# A minibinder against a Streptomyces anti-sigma factor antagonist

Target, a Streptomyces anti-sigma factor antagonist or possibly one domain of it: MHSRSGKASPGIEVDTRGDRAVVRPYGEMDVARAEAFRQAVFEALAGEPRVTDVVVDLQHLAFCDSSGLNVLLNARTAVAATGQNLYLAAPREQFLRLLELTGSQDLFTIEPAPPF

Starting minibinder, 79 residues: MSEEIKEKLEKHLKRFKKLFNKVIDEGDKKYEALIEEADEIVKYYAKKSNEDAEERLERDFQNLFEVLLQVKKLKKKLK

This is the structural model for those sequences.
């Protein structure tokens, strides 16, 4: 099986293997980058062949505002409709604080360790 | 960062506080924590390259309000 890794846009890596895609943003996620982030996540969900799991690897995301969180909430709605799974991996403290303050922590499946 | 841009961003924070206060009481600990996070977002945009900082902050505050409403709706379905 081939592992495929590459950039969907500046500062966002996508690594798709078999039935799993990992979307890995770097740096800061803000209003200027949110559309690129949305495209990376939703293209991973819509890829051919279709993956079972999309993992958003947050270990390198030092800052995320509400625009990035909104992308992830919309992705959650999408996977509920398609039967795919969405996981958030290795979120850092600022992102966890944003989840807690918005009350969205329980809406995601969160894994403390980054995917390999 | 210019002082003009910082002043504009602080005006948006004041507007956000007014809008959010219509939804949650100022004495609520959740209100205080959320305002603190909104201030972190203001600081973030104050540090960025600034042509669009005001517009982007306004957009993010609108997104934050929508996130809060969306989460409330989703949790209602889960009870």
């Amino acid at each position: 099986m081939h592992s495929r890794s590459g950039k969907a846009s500046p500062g966002i890596e996508v690594d798709t293997r078999g039935d799993r895609a990992v979307v890995r943003p770097y740096g800061e996620m803000d209003v200027a980058r949110a559309e690129a982030f949305r495209q990376a996540v939703f293209e991973a969900l819509a890829g051919e062949p279709r993956v079972t799991d999309v993992v958003v690897d947050l270990q390198h995301l030092a800052f995320c505002d509400s625009s990035g969180l909104n992308v992830l909430l919309n992705a959650r709605t999408a996977v509920a409709a398609t039967g795919q799974n969405l996981y958030l991996a290795a979120p850092r403290e600022q992102f966890l604080r944003l989840l807690e303050l918005t009350g969205s922590q329980d809406l995601f499946t969160i894994e403390p360790a980054p995917p390999f | 960062m210019s002082e003009e841009i910082k002043e504009k961003l602080e005006k948006h924070l004041k507007r956000f506080k007014k809008l959010f206060n219509k939804v949650i009481d100022e004495g609520d600990k959740k209100y205080e924590a959320l305002i603190e996070e909104a201030d972190e977002i203001v600081k973030y945009y104050a540090k960025k390259s600034n042509e669009d900082a005001e517009e982007r902050l306004e957009r993010d505050f609108q997104n934050l309000f929508e996130v809060l409403l969306q989460v409330k709706k989703l949790k209602k379905k889960l009870k």

The site on the target ran from a polar patch of Glu28, Asp30, Asp65 and Ser66, flanked by Val31 and Phe63, to a hydrophobic surface including Leu73, Leu98, Leu101 and Leu107, with Arg97 at its rim. The binder lay across it with its second and third helices. All structures and effects on binding here were computed, so they are plausible estimates rather than measurements.

## The edges of the interface

The first design combined Tyr44→Pro and Gln70→Arg, and predicted affinity fell sharply from that of the start. On helix 2, Tyr44 had rested against target Glu28, Asp30 and Phe63 and hydrogen-bonded to Asp30; on helix 3, Gln70 had touched target Leu73. The new complex could not be modelled reliably. Proline probably disturbed the helix as well as removing the ring, though arginine may have contributed.

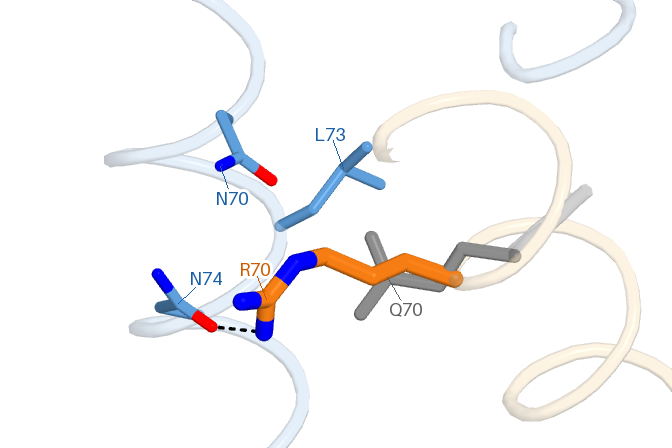
Binder Gln70→Arg near target Asn70, Leu73 and Asn74, with the old side chain gray, the new one orange and target residues blue. In every panel, a dashed line is a polar contact in that particular model; a bond that most other predictions lack is treated as absent in the text.

With Glu37→Asp and Tyr44→Phe, predicted binding was reduced. Glu37, on helix 2, had formed a salt bridge with target Arg97, hydrogen-bonded to Gln94 and leaned on Leu101. No dependable pose emerged, but the shorter acid may have lacked the reach, and phenylalanine had no hydroxyl to offer target Asp30.

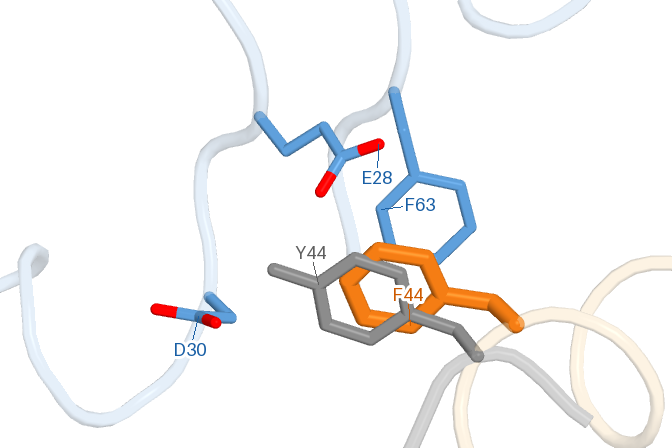
Binder Tyr44→Phe beside target Glu28, Asp30 and Phe63.

Leu34→Ala with Gln70→Tyr raised predicted affinity, and this design became the running best. On helix 2, Leu34 had only grazed target Leu101, whereas alanine settled against both Glu100 and Leu101; binder Phe20 also reached that leucine. Tyr70 gave up glutamine's contact with target Leu73 and merely brushed Thr77. A closer fit around the small alanine was plausible, but neither substitution was tested alone.

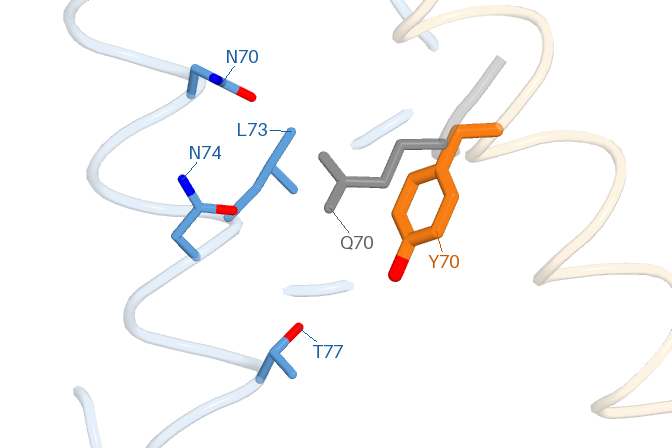
Binder Gln70→Tyr among target Asn70, Leu73, Asn74 and Thr77.

## Around target Ser66 and Leu101

Leu64→Lys, made alone, caused a large drop in predicted affinity. This helix 3 leucine had sat centrally against target Ser66 and Leu101, and with lysine the binder had no credible placement. The likely cost was burying a charge where a hydrophobic side chain had fitted.

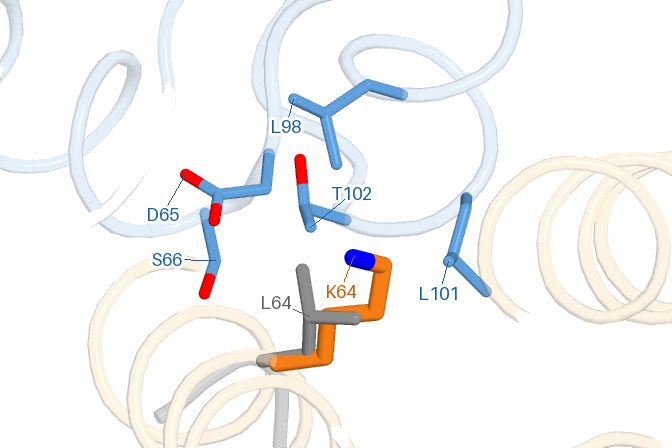
Binder Leu64→Lys with target Asp65, Ser66, Leu98, Leu101 and Thr102.

Next came Glu37→Trp and Asp60→Gly, which reduced predicted binding. Tryptophan lay against target Asp65, Leu98 and Leu101 but gave up the polar links to Gln94 and Arg97. On helix 3, glycine kept a backbone hydrogen bond to target Ser66 while losing those made by the aspartate side chain. The added hydrophobic surface apparently failed to offset these losses, or glycine's flexibility.

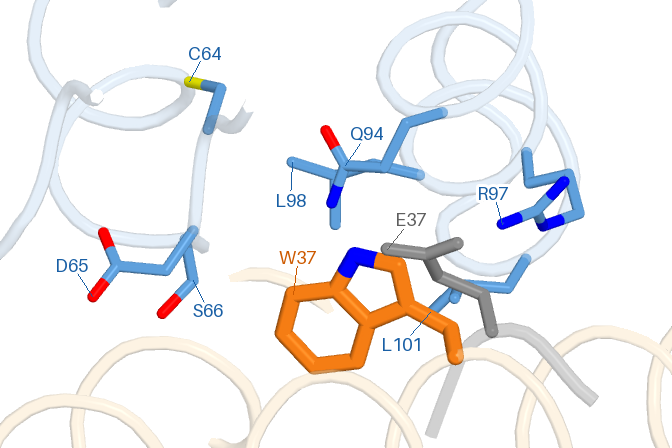
Binder Glu37→Trp near target Asp65, Gln94, Arg97, Leu98 and Leu101.

When Glu40→Trp was paired with Leu68→Phe, predicted affinity fell steeply. Glu40 on helix 2 had scarcely reached target Phe63 and Arg97, while Leu68 on helix 3 had rested on target Thr102. Either larger ring could have crowded the interface, but the modelled complex was too uncertain to tell.

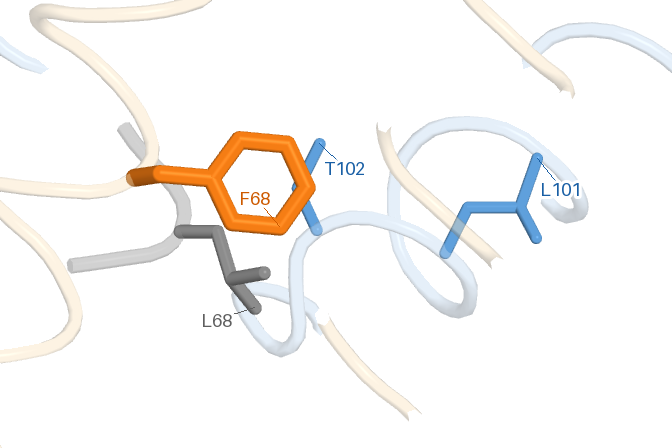
Binder Leu68→Phe beside target Leu101 and Thr102.

Two helix 3 substitutions, Asn63→Met and Leu74→Phe, lowered predicted affinity. Methionine traded asparagine's hydrogen bonds to target Ser66 for packing against Ser66, Ser67 and Asn70. Phenylalanine kept the contact with target Leu107 and added Arg76. Covering polar groups without hydrogen-bonding to them may have been the cost, although the ring could share the blame.

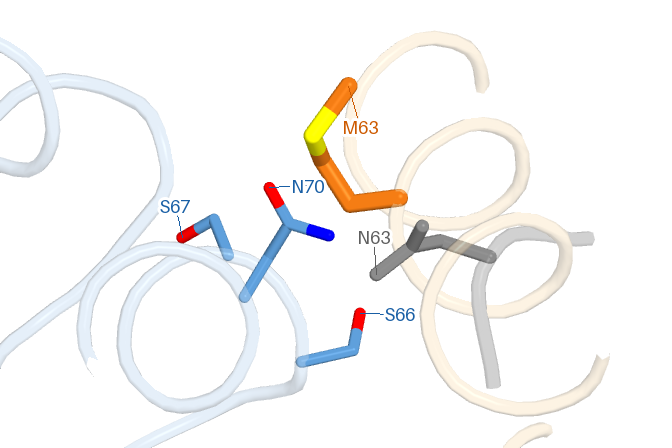
Binder Asn63→Met facing target Ser66, Ser67 and Asn70.

Ile41→Asp left predicted binding essentially unchanged and was not kept. The helix 2 isoleucine had packed against target Phe63, whereas aspartate only skimmed Phe63 and Asp65. Nearby, binder Glu36 gained a salt bridge to target Arg97, and the contacts around target Leu101 were reshuffled, so gains and losses may have cancelled.

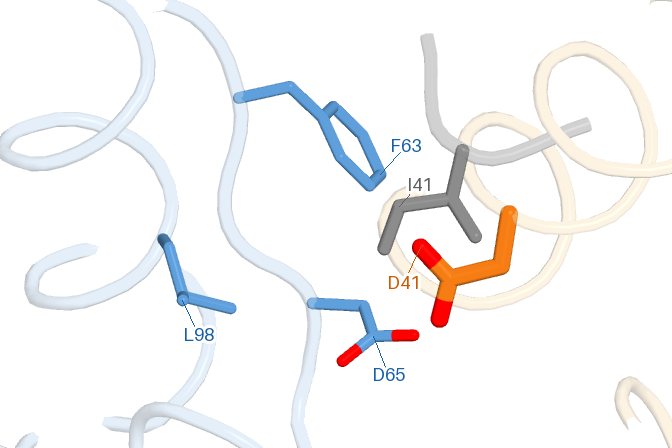
Binder Ile41→Asp near target Phe63, Asp65 and Leu98.

Ala34→Asp together with Leu68→Arg greatly reduced predicted binding. Aspartate lost alanine's fit against target Glu100 and Leu101, retaining only a glancing contact with the latter, while arginine still lay on target Thr102. Both put charge beside a largely hydrophobic surface, and target Glu100 may also have repelled the new acid.

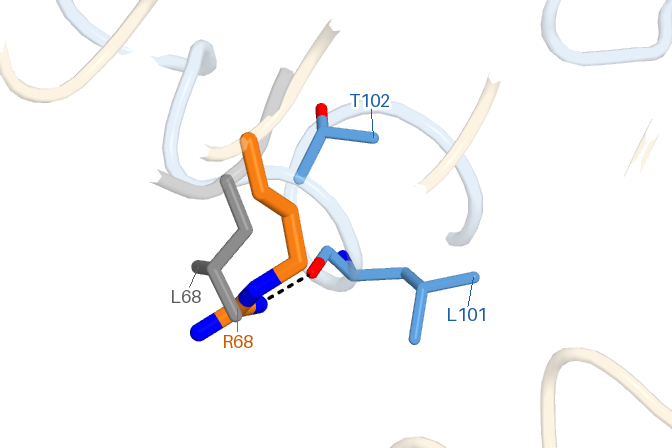
Binder Leu68→Arg beside target Leu101 and Thr102.

For the design carrying Ala34→Leu and Glu37→Gln, predicted affinity fell. The restored leucine touched target Leu101 but not Glu100, and binder Phe20 lost its contact with that target leucine. Glutamine lay on target Leu98 and Leu101 without the former bonds to Gln94 and Arg97, although binder Glu40 took up a salt bridge to the arginine. Either the added bulk or the lost charge could have been responsible.

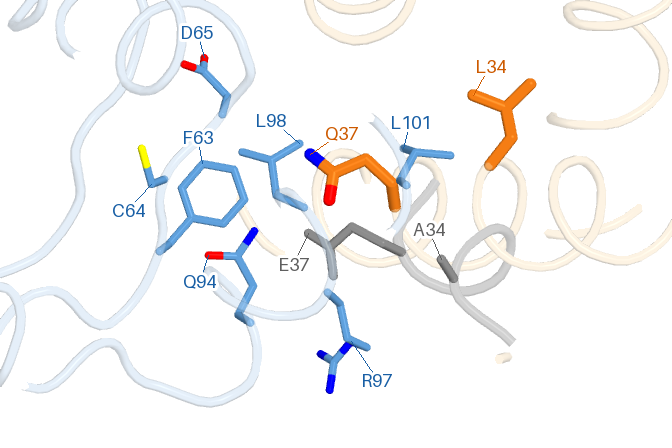
Binder Glu37→Gln and Ala34→Leu with target Gln94, Arg97, Leu98 and Leu101.

## The acidic loop and the flanks of helix 3

Tyr44→Leu and Val71→Ile brought a large fall in predicted affinity. Leucine could reproduce neither the tyrosine's flat face against target Glu28 and Phe63 nor its hydrogen bond to Asp30. On helix 3, Val71 had nestled against target Gly103, Ser104 and Leu107, perhaps leaving little room for isoleucine. Without a trustworthy pose, both explanations remained inferences.

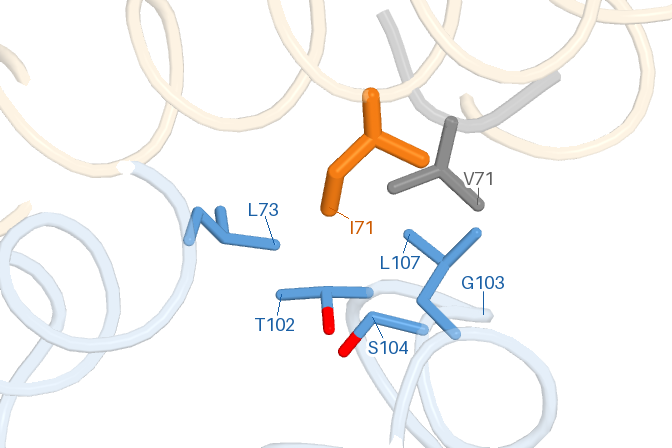
Binder Val71→Ile among target Leu73, Thr102, Gly103, Ser104 and Leu107.

After Arg56→Leu and Asp60→Gly, predicted binding was much reduced. Arg56 on helix 3 had leaned on target Val31, and Asp60 had hydrogen-bonded to target Ser66. The new contacts could not be assigned. Glycine had now appeared in two losing designs, consistent with a loosened helix, but always alongside another substitution.

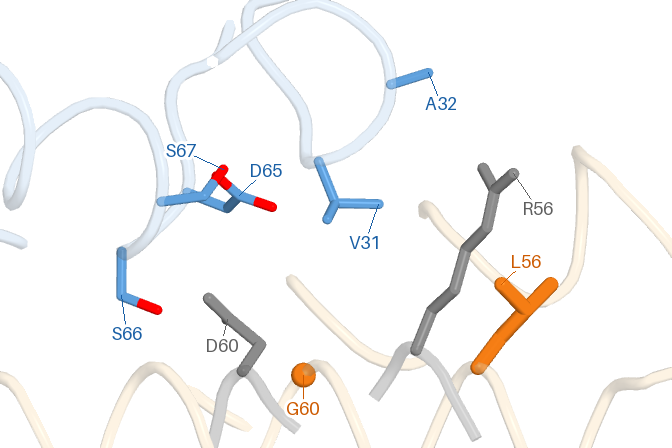
Binder Asp60→Gly and Arg56→Leu near target Val31, Ala32, Asp65, Ser66 and Ser67.

The pair Tyr70→Lys and Leu74→Pro sent predicted affinity far down. Tyr70 had been in marginal contact with target Thr77, and Leu74 had covered target Leu107. The binder found no convincing position, possibly because proline broke the end of helix 3; lysine's share was unknown.

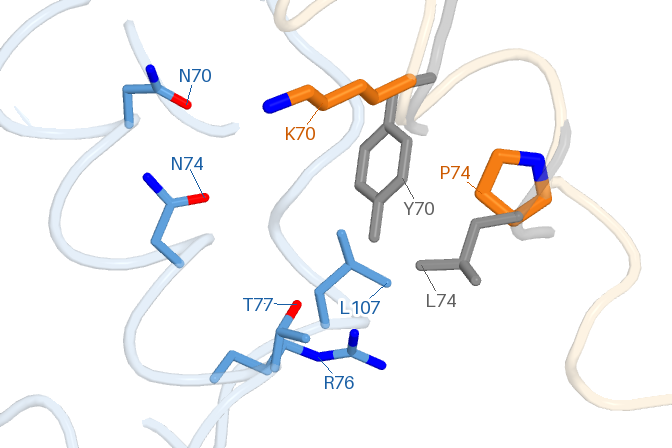
Binder Tyr70→Lys and Leu74→Pro with target Asn70, Asn74, Arg76, Thr77 and Leu107.

Ser49→Tyr improved predicted binding and was carried into the running best. From the loop after helix 2, serine had made no consistent contact with the target, but the longer tyrosine hydrogen-bonded to target Asp30. Binder Glu40 also gained a salt bridge to target Arg97, while binder Arg56 left target Val31. This substitution stood alone, and its benefit probably came from extending a donor to the acidic loop.

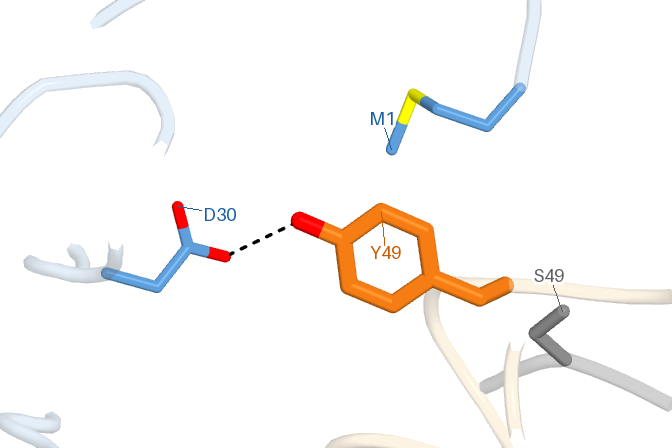
Binder Ser49→Tyr near target Met1 and Asp30.

## From target Asp65 to Leu107

With Tyr45→His and Leu64→Phe, predicted affinity dropped a long way. Tyr45 on helix 2 had hydrogen-bonded to target Asp65, and Leu64 had fitted against target Ser66 and Leu98. Histidine may have been too short, or phenylalanine too bulky for the centre; the structure was too doubtful to distinguish these.

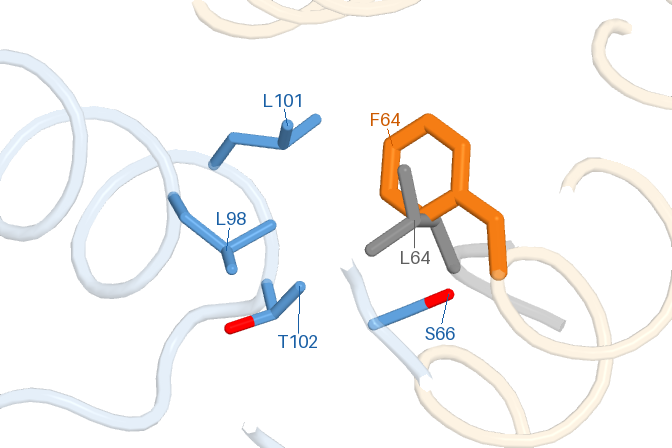
Binder Leu64→Phe among target Ser66, Leu98, Leu101 and Thr102.

Combining Ile41→Leu with Asp60→Tyr strongly reduced predicted binding. Ile41 had touched target Phe63, while Asp60 had sat close against target Asp65 and Ser66. No reliable arrangement was found. Since binder position 41 had tolerated aspartate, crowding by the tyrosine seemed the likelier cause.

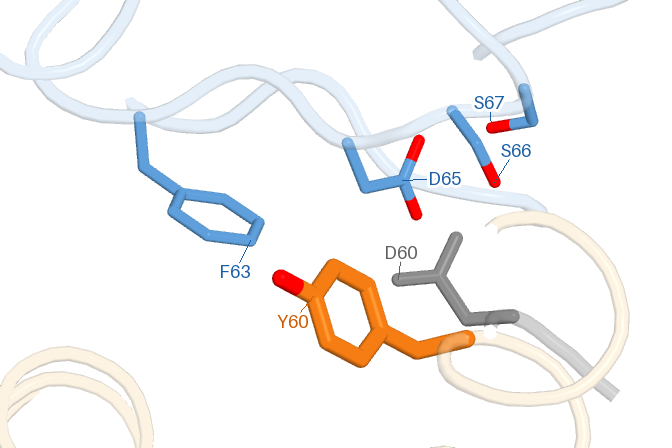
Binder Asp60→Tyr beside target Phe63, Asp65, Ser66 and Ser67.

Asp60→Ala and Leu74→Met came next; predicted affinity rose, and both joined the running best. Alanine gave up the side-chain hydrogen bonds to target Ser66 but made one through its backbone, and it removed a negative charge beside target Asp65. Methionine lay on target Leu107, as leucine had. Elsewhere, binder Ala34 exchanged packing against target Leu101 for a hydrogen bond between their backbones. Alanine may have relieved repulsion without glycine's flexibility or tyrosine's bulk, though its effect was not separated from methionine's.

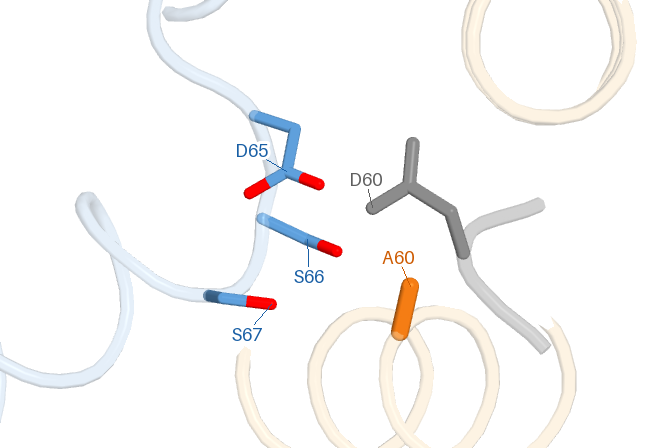
Binder Asp60→Ala facing target Asp65, Ser66 and Ser67.

Ala34→Leu with Tyr70→Phe cut predicted affinity sharply. In the running best, Tyr70 now lay against target Leu73, Arg76 and Leu107 and hydrogen-bonded to Arg76, Thr77 and the Leu73 backbone. Phenylalanine kept only the packing on the target leucines. Leu34 touched target Leu101 but lost alanine's backbone hydrogen bond to it. Lost hydrogen bonds at either position could have explained the fall.

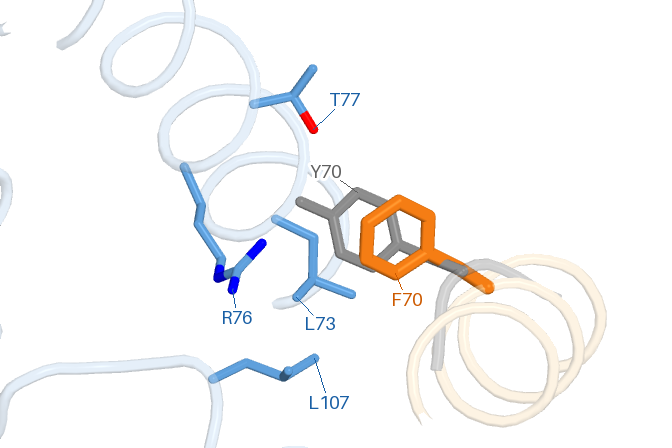
Binder Tyr70→Phe among target Leu73, Arg76, Thr77 and Leu107.

## The interface as a whole

The best design overall carried Leu34→Ala, Ser49→Tyr, Asp60→Ala, Gln70→Tyr and Leu74→Met. Its predicted binding was greatly improved over the start, and its interface was modelled with confidence.

Its sequence: MSEEIKEKLEKHLKRFKKLFNKVIDEGDKKYEAAIEEADEIVKYYAKKYNEDAEERLERAFQNLFEVLLYVKKMKKKLK

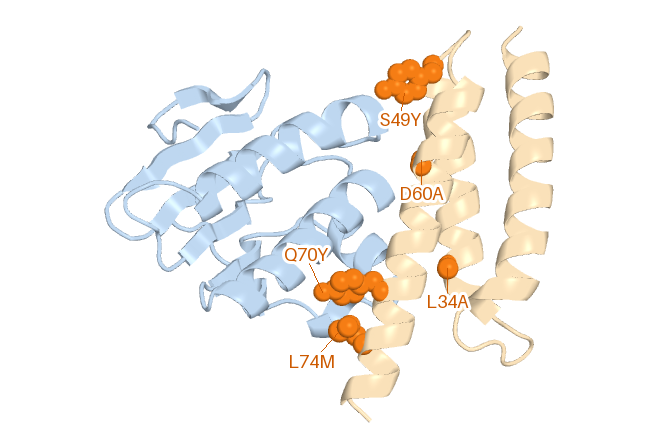
The final complex, with the target pale blue, the binder pale orange and side chains that differ from the start as orange spheres.

Against the target's acidic patch of Glu28, Asp30 and Asp65, the predictions favored long hydrogen-bond donors: tyrosines at binder positions 44, 45 and 49, accompanied by the salt bridges of Lys48. Earlier in helix 2, they favored a small residue at 34 beside target Leu101 and keeping Glu37, with binder Glu36 and Glu40 finally pairing with target Arg97.

Along helix 3, they favored a small, neutral alanine at 60, a polar asparagine at 63, and an aliphatic face of Leu64, Val67, Leu68 and Val71. Beside these, Tyr70 supplied both a ring and a hydroxyl, and Met74 covered target Leu107.

The predictions argued most directly against lysine at binder position 64. On the less certain evidence of paired substitutions, they also favored avoiding proline or glycine within the contact helices, bulk or charge at 34, 60 and 68, large rings at 37, 40 and 64, and the loss of the interface tyrosines' hydroxyls.